# Minibinder mutations against oyster heavy metal-binding protein HIP

The target is heavy metal-binding protein HIP from oysters (Ostreidae), possibly a single domain of it.

Target sequence: MHSDPLQNVVHGNRKVKPCHTKQGGGATGGKVLGDDVDMENIATTDAAGPGFVVYKTFVYDRVETNTGNGYDIKSGKFTAPESGHYVFHTSTTAYDKSYSIIEIVKNNKLVDVALADANDHNDRAAASTMTILSLAKGDTVLVRAGAYYSGYYLETSQYTRMSFSGFKLA

Starting minibinder, 82 residues: NELEEIKKKMESNLADEPIEFNEKSTENKKMVVKNVLGGIDDDKILEEFVEKMDKKLDPKKELISRSELIDAMLEAYKEILL

Folding the sequences together gives this model.
Amino acid sequence: MHSDPLQNVVHGNRKVKPCHTKQGGGATGGKVLGDDVDMENIATTDAAGPGFVVYKTFVYDRVETNTGNGYDIKSGKFTAPESGHYVFHTSTTAYDKSYSIIEIVKNNKLVDVALADANDHNDRAAASTMTILSLAKGDTVLVRAGAYYSGYYLETSQYTRMSFSGFKLA
Amino acid sequence: NELEEIKKKMESNLADEPIEFNEKSTENKKMVVKNVLGGIDDDKILEEFVEKMDKKLDPKKELISRSELIDAMLEAYKEILL
């Protein structure tokens, strides 16, 4: 029994079902951190190695969350679905004897870097970085390889994940 | 034929998006050439590539396209190695 139909039965009237327009994102006011726009993405394939592409955009093709639908697994780009301040984080592991600069890019402009450097040793080295960015709706953010790299590959496996995460601050 | 083969190699080693090439240090520019062209480890040759590319590219452009970079690098290849 609907709340309205009970009233209708008593008076013989039947109310029209509520109709409302759905909106993406979370509610305004009183929302918790990351409620309306977030993403957590993991690469399922090692990066780099022979045939490494300078400035290649990394694609984090396993989507754990993508609230607001900002992340596009075809392009590897996050497009801000609304203006605001966003937190982004990326984690990368260089395999033995490997290194790479990892770049976070906003609208084709470099905004942050990390270096995963196992160049001189036979065990892995991990690096991560977090950046906070003011974005206008439609701004893009991505993670790419820089021009500084060598060795075998950047690893994603059951032991370490190449990841790209983010959320809009409340 | 050799030029076409080298151009295809450059195209396979450089991503599609434009980059801030003019703002990069000479050392960073050398690394771009080294990794896009491949097979050149001589620092003086890499520096000569960067010098010729800088003369070809418009220094006022904030972003340089993939095709602009490849064309500049290919022209430098012709002048330095051929």

The site is mostly loops. Target V54 and Y55 offer nonpolar surface, and the V54 backbone hydrogen-bonds with the backbone of binder N13 and A15. Target A147, Y148 and Y149 meet the binder's second helix, while target N108, K109 and L110 meet binder loops.

All structures and effects on binding here are computed rather than measured, so they may be mistaken. Each design is made from, and compared with, the best so far, called the incumbent. Mutations always refer to the binder.

## Design 1: L14Q

Binder L14, in the loop after the first helix, rests against target V54. With glutamine there, the design is expected to be a much weaker binder. The model cannot place it reliably, possibly because a polar amide is a poor partner for valine's methyl groups.

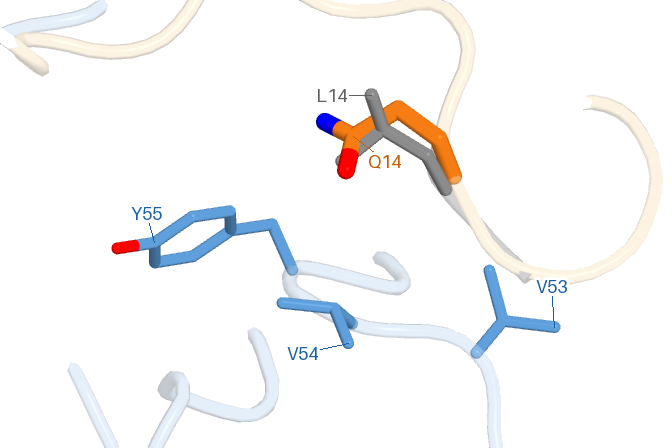
L14Q overlaid on the earlier pose near target V53, V54 and Y55, with the old side chain gray, the new one orange and target residues blue. Dashes in these pictures mark polar contacts in a single prediction; the text counts only contacts that most of the models share.

## Design 2: I19W+E20Q+M31K+L63D

In the binder's loops, I19 contacts target Y55, E20 meets target K109 and hydrogen-bonds to the L110 backbone, and L63 touches target N108. Helical M31 lies against target A147 and Y148. The combination is predicted to impair binding severely, and no dependable pose emerges. Trading two nonpolar side chains for charges may contribute, but no mutation can be singled out.

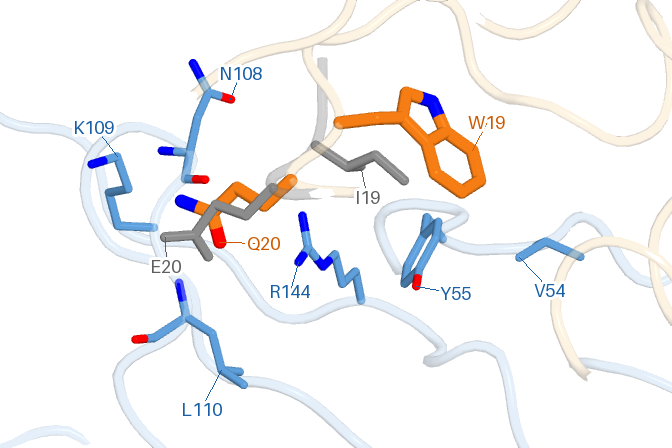
E20Q and I19W overlaid on the earlier pose near target Y55, K109 and L110.

## Design 3: M31K+N35R+E62A+L63Q

On the second helix, M31 covers target A147 and Y148, while N35 hydrogen-bonds to the A147 backbone and touches target Y149. Loop residue E62 forms a salt bridge with target K109, and its neighbour L63 meets target N108. By the model, this design is far less likely to bind. Its placement is uncertain, perhaps because contacts in separate patches are disturbed together.

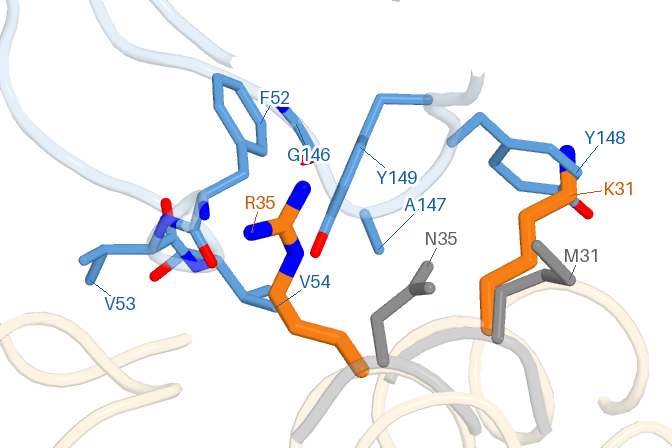
N35R and M31K overlaid on the earlier pose near target A147, Y148 and Y149.

## Design 4: E17D

Binder loop residue E17 only grazes target K77 and N108. Shortening it to aspartate is expected to enhance affinity. D17 forms a salt bridge with K77, and since the charge is unchanged, the gain probably comes from better placement of the carboxylate. This design becomes the incumbent.

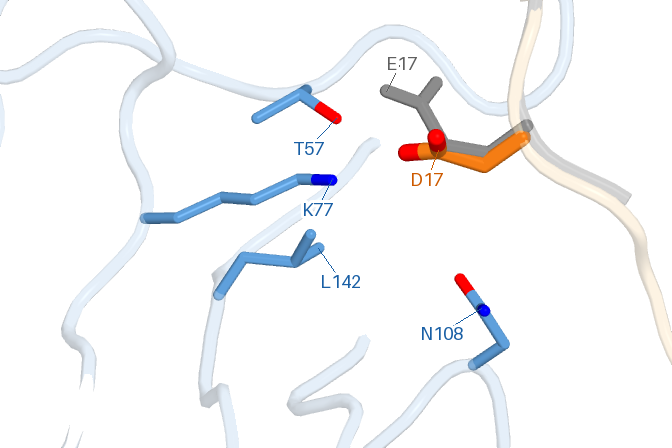
E17D with target T57, K77, N108 and L142.

## Design 5: I19A+E20Y+N28D+L63F

Binder loop residues I19, E20 and L63 contact target Y55, the K109–L110 segment and N108, respectively. N28, on the second helix, leans on target Y148. The model predicts a much weaker binder and finds no convincing pose. Lost packing at position 19 or crowding by the new rings could be responsible, but their effects cannot be separated.

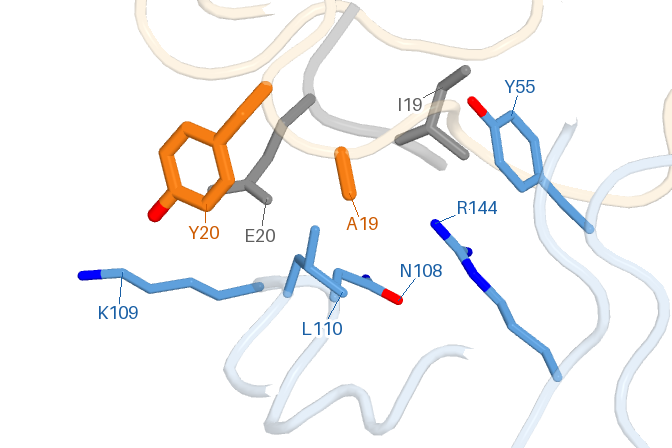
E20Y and I19A with target Y55, K109 and L110.

## Design 6: L14M+E20L+K24R+L63K

All four are binder loop positions. L14 meets target V54, E20 target K109 and L110, and L63 target N108. K24 lies against and hydrogen-bonds to target Y55, close to the like charge of target R144. Together the mutations are expected to reduce affinity sharply. With no trustworthy pose, the contacts cannot show why.

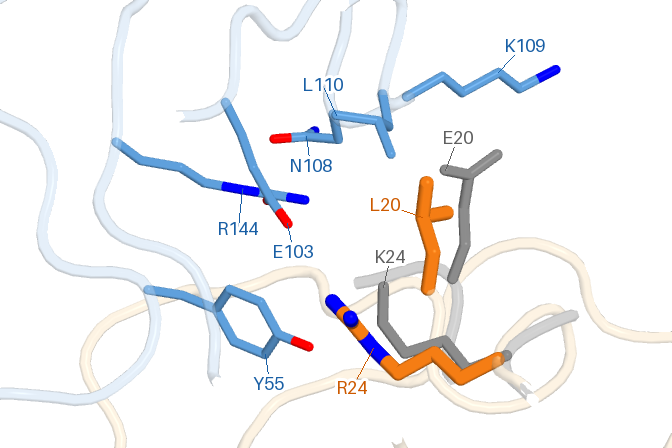
K24R and E20L overlaid on the earlier pose near target Y55, K109, L110 and R144.

## Design 7: L14M

Here binder L14, which contacts target V54, changes alone. Methionine is predicted to impair binding. It only brushes target V53 and V54. Elsewhere, binder V32 gains contact with target A147, and binder N28 leaves target Y148. Hydrophobicity alone seems insufficient, and leucine's branched shape may fit better than a flexible, unbranched chain.

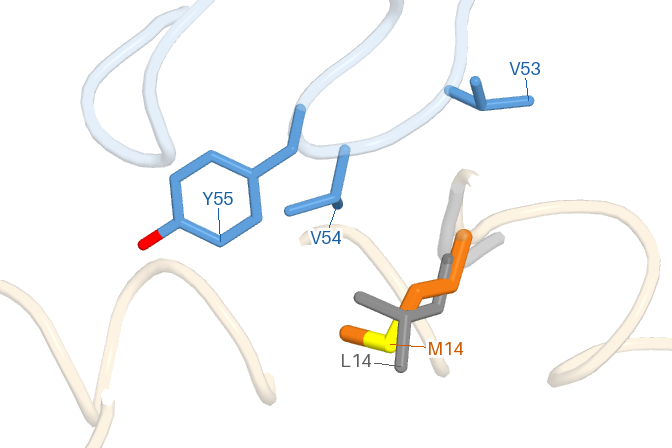
L14M with target V53, V54 and Y55.

## Design 8: V36L

Binder V36, on the second helix, also sits against target V54. The leucine design is less likely to bind, by the model. L36 makes only marginal contact with V54, which binder N35 now touches. Binder N28 loses target Y148, and binder K24 is no longer near target R144. The longer side chain may fit poorly and nudge the helix.

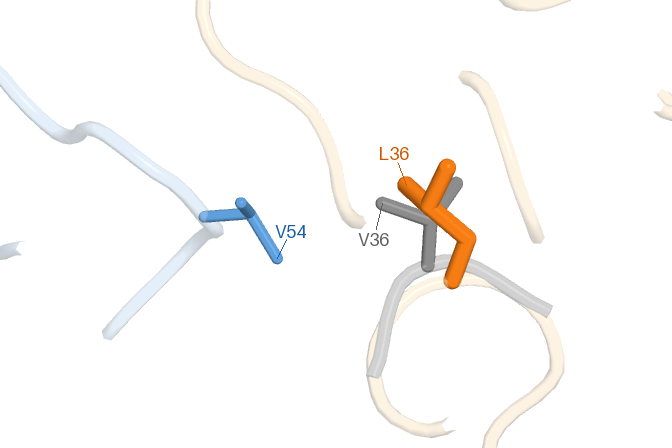
V36L with target V54.

## Design 9: V36N

The same binder valine against target V54 becomes asparagine, similar in size but polar. A large loss of affinity is predicted, with no reliable pose. Taken with V36L, this suggests that the position needs both compactness and a nonpolar surface.

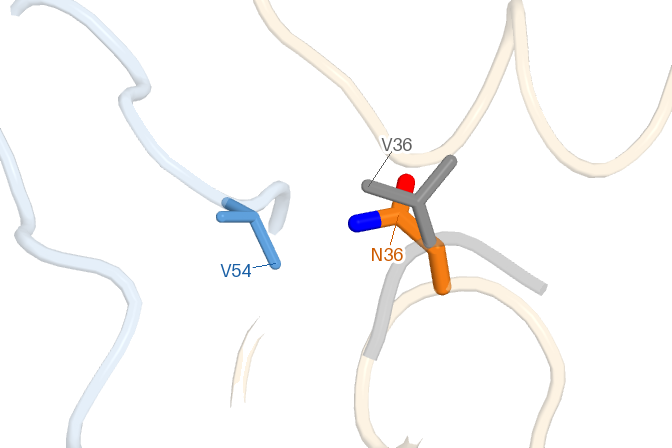
V36N with target V54.

## Design 10: K24Y

Binder loop residue K24 touches and hydrogen-bonds to target Y55, near positively charged target R144. With tyrosine, the design is expected to be a weaker binder. Y24 keeps both interactions with Y55 and removes the like-charge pairing, so the local contacts do not explain the result. Binder N28 does lose its contact with target Y148, which may matter.

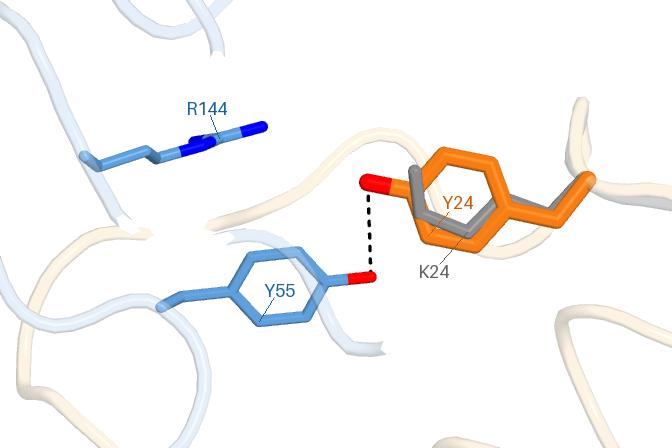
K24Y with target Y55 and R144.

## Design 11: L14D

A short acidic side chain replaces the binder loop leucine that covers target V54. This is predicted to impair binding. The pose shifts, leaving D14 at the fringe of target K56. Binder N13 and A15 lose their backbone hydrogen bonds to V54, and A15 leaves target Y55. Binder D17 gains a hydrogen bond to target T57 and binder R66 reaches Y55, apparently without compensating. Leucine may help hold the neighbouring backbone in register.

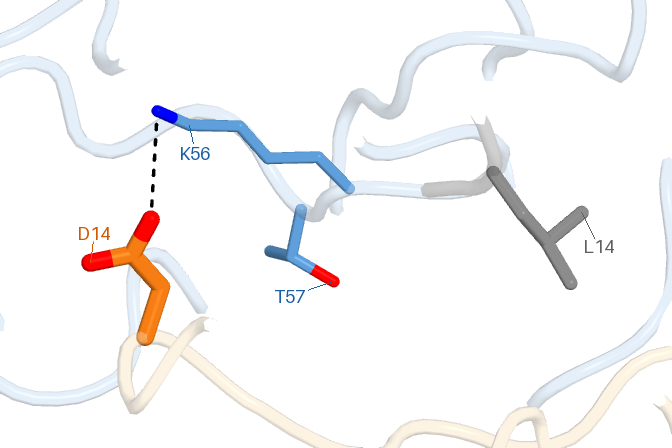
L14D near target K56 and T57, with the old binder overlaid on the new pose.

## Design 12: N28E

Binder N28 rests on target Y148 from the second helix. By the model, glutamate makes the design more likely to bind. E28 hydrogen-bonds to target Y55 and contacts target A147, although it approaches negatively charged target E103 and binder K24 stops packing against Y55. The contacts afforded by its longer reach seem to outweigh those costs. N28E joins E17D in the incumbent.

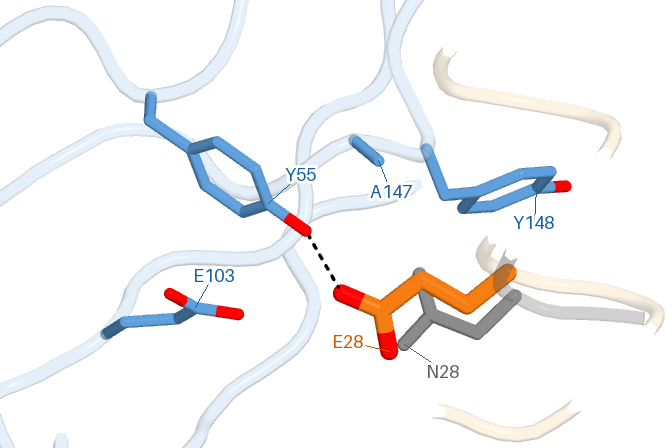
N28E with target Y55, E103, A147 and Y148.

## Design 13: N1S+A15G+E28T+S67D

Binder N1, at the terminus, and S67, in the fourth helix, have no persistent target contact. Loop residue A15 pairs with the target V54 backbone and touches target Y55. E28 engages target Y55 and A147, near E103. This set is predicted to improve binding, and it becomes the incumbent.

T28 lies against target Y148 and hydrogen-bonds to it through both backbone and side chain. G15 gives up Y55 but keeps the backbone pairing, and binder V32 gains contact with V54. S1 and D67 still make no lasting contact. Engaging Y148 while escaping repulsion from E103 is a plausible benefit, but no mutation here is tested alone.

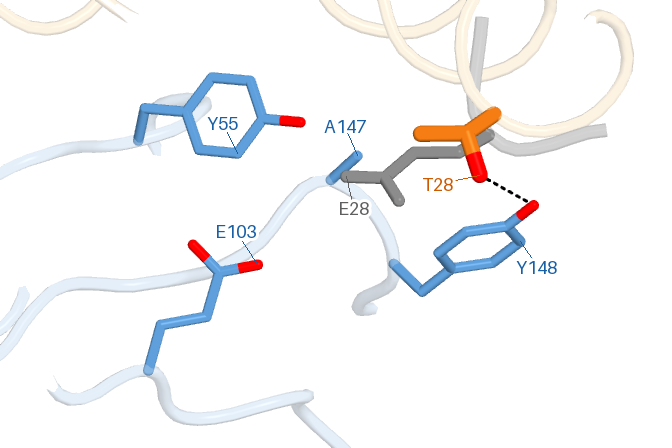
E28T with target Y55, E103, A147 and Y148.

## Design 14: L14Y+E27I+N35D+E62Y

In the binder's loops, L14 contacts target V54 and E62 pairs with target K109. On the second helix, E27 skims target Y148, while N35 engages the target A147 backbone and Y149. The design is expected to be a far weaker binder, and its pose is unresolved. Aspartate lacks asparagine's hydrogen-bond donor and tyrosine cannot form the salt bridge, though any of the four mutations could contribute.

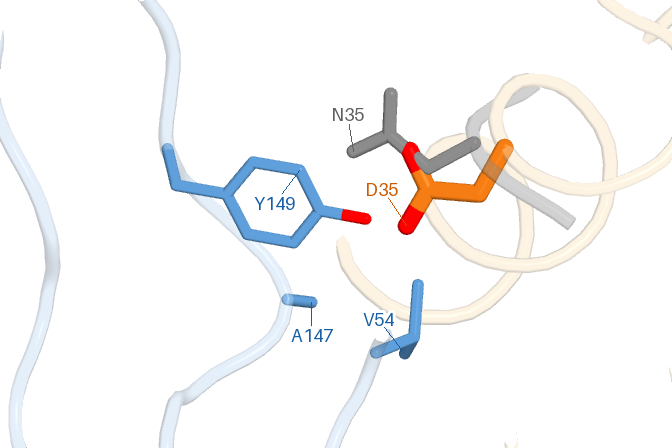
N35D overlaid on the earlier pose near target V54, A147 and Y149.

## Design 15: L63V

Binder loop residue L63 lies against target N108. Valine is expected to reduce affinity. V63 still touches N108, so the contacts offer no clear explanation, although the shorter side chain may cover it less well.

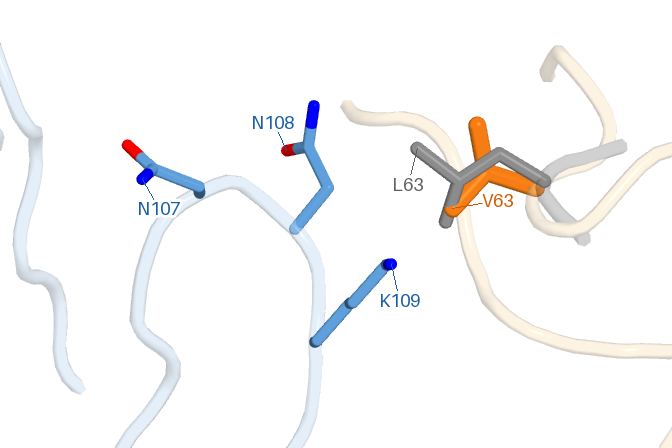
L63V with target N107, N108 and K109.

## Design 16: G15Y

Binder loop residue G15 meets the target through backbone hydrogen bonding with V54. Adding a tyrosine side chain is predicted to impair binding. Y15 keeps that pairing and spreads over target V53, Y55, K56 and T57. However, binder D17 loses its hydrogen bond to T57 and its salt bridge with target K77, and binder T28 loses a hydrogen bond to target Y148. The ring appears to add packing at the expense of more useful polar contacts.

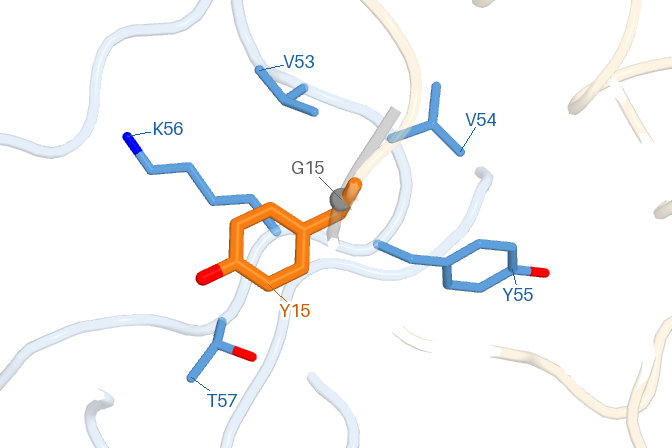
G15Y with target V53, V54, Y55, K56 and T57.

## Final design: N1S+A15G+E17D+N28T+S67D

Design 13 is the best overall. It is expected to be a much stronger binder than the start, and its interface is modelled with confidence.

Final sequence: SELEEIKKKMESNLGDDPIEFNEKSTETKKMVVKNVLGGIDDDKILEEFVEKMDKKLDPKKELISRDELIDAMLEAYKEILL

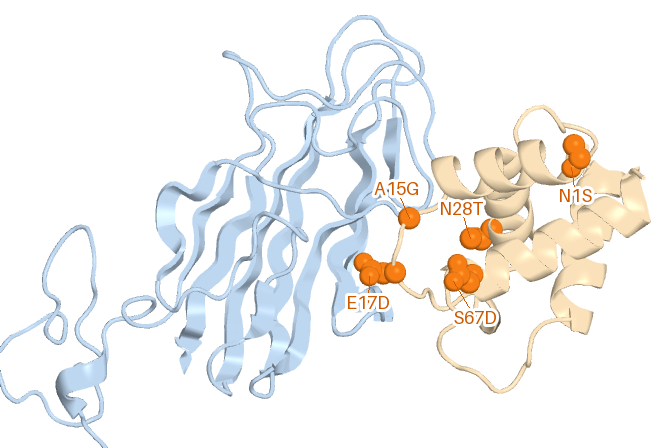
The final complex, with the target pale blue, the binder pale orange and side chains that differ from the start as orange spheres.

## What this target wants from a binder

The predictions favor a close nonpolar fit around target V54 and Y55, supplied by binder L14, I19, V32 and V36, alongside backbone pairing from positions 13 and 15. Single mutations support leucine at 14 over methionine, glutamine or aspartate, valine at 36 over leucine or asparagine, and glycine at 15 over bulky tyrosine.

Around that core, they favor a short acid at binder position 17 for target K77 and T57, lysine over tyrosine at binder 24, and leucine over valine at binder 63 against target N108. Binder position 28 appears to suit a side chain that hydrogen-bonds to a target tyrosine, with threonine meeting Y148 in the best design.

Binder M31 and N35 engage the target's A147–Y149 loop, and the binder acids E20 and E62 meet target K109. Like I19, these change only in combinations, all predicted to impair binding greatly, so keeping them is prudent although their individual worth is unknown. Above all, the predictions argue against polar or ill-fitting replacements for the side chains on target V54, and against extra bulk that displaces existing hydrogen bonds and salt bridges.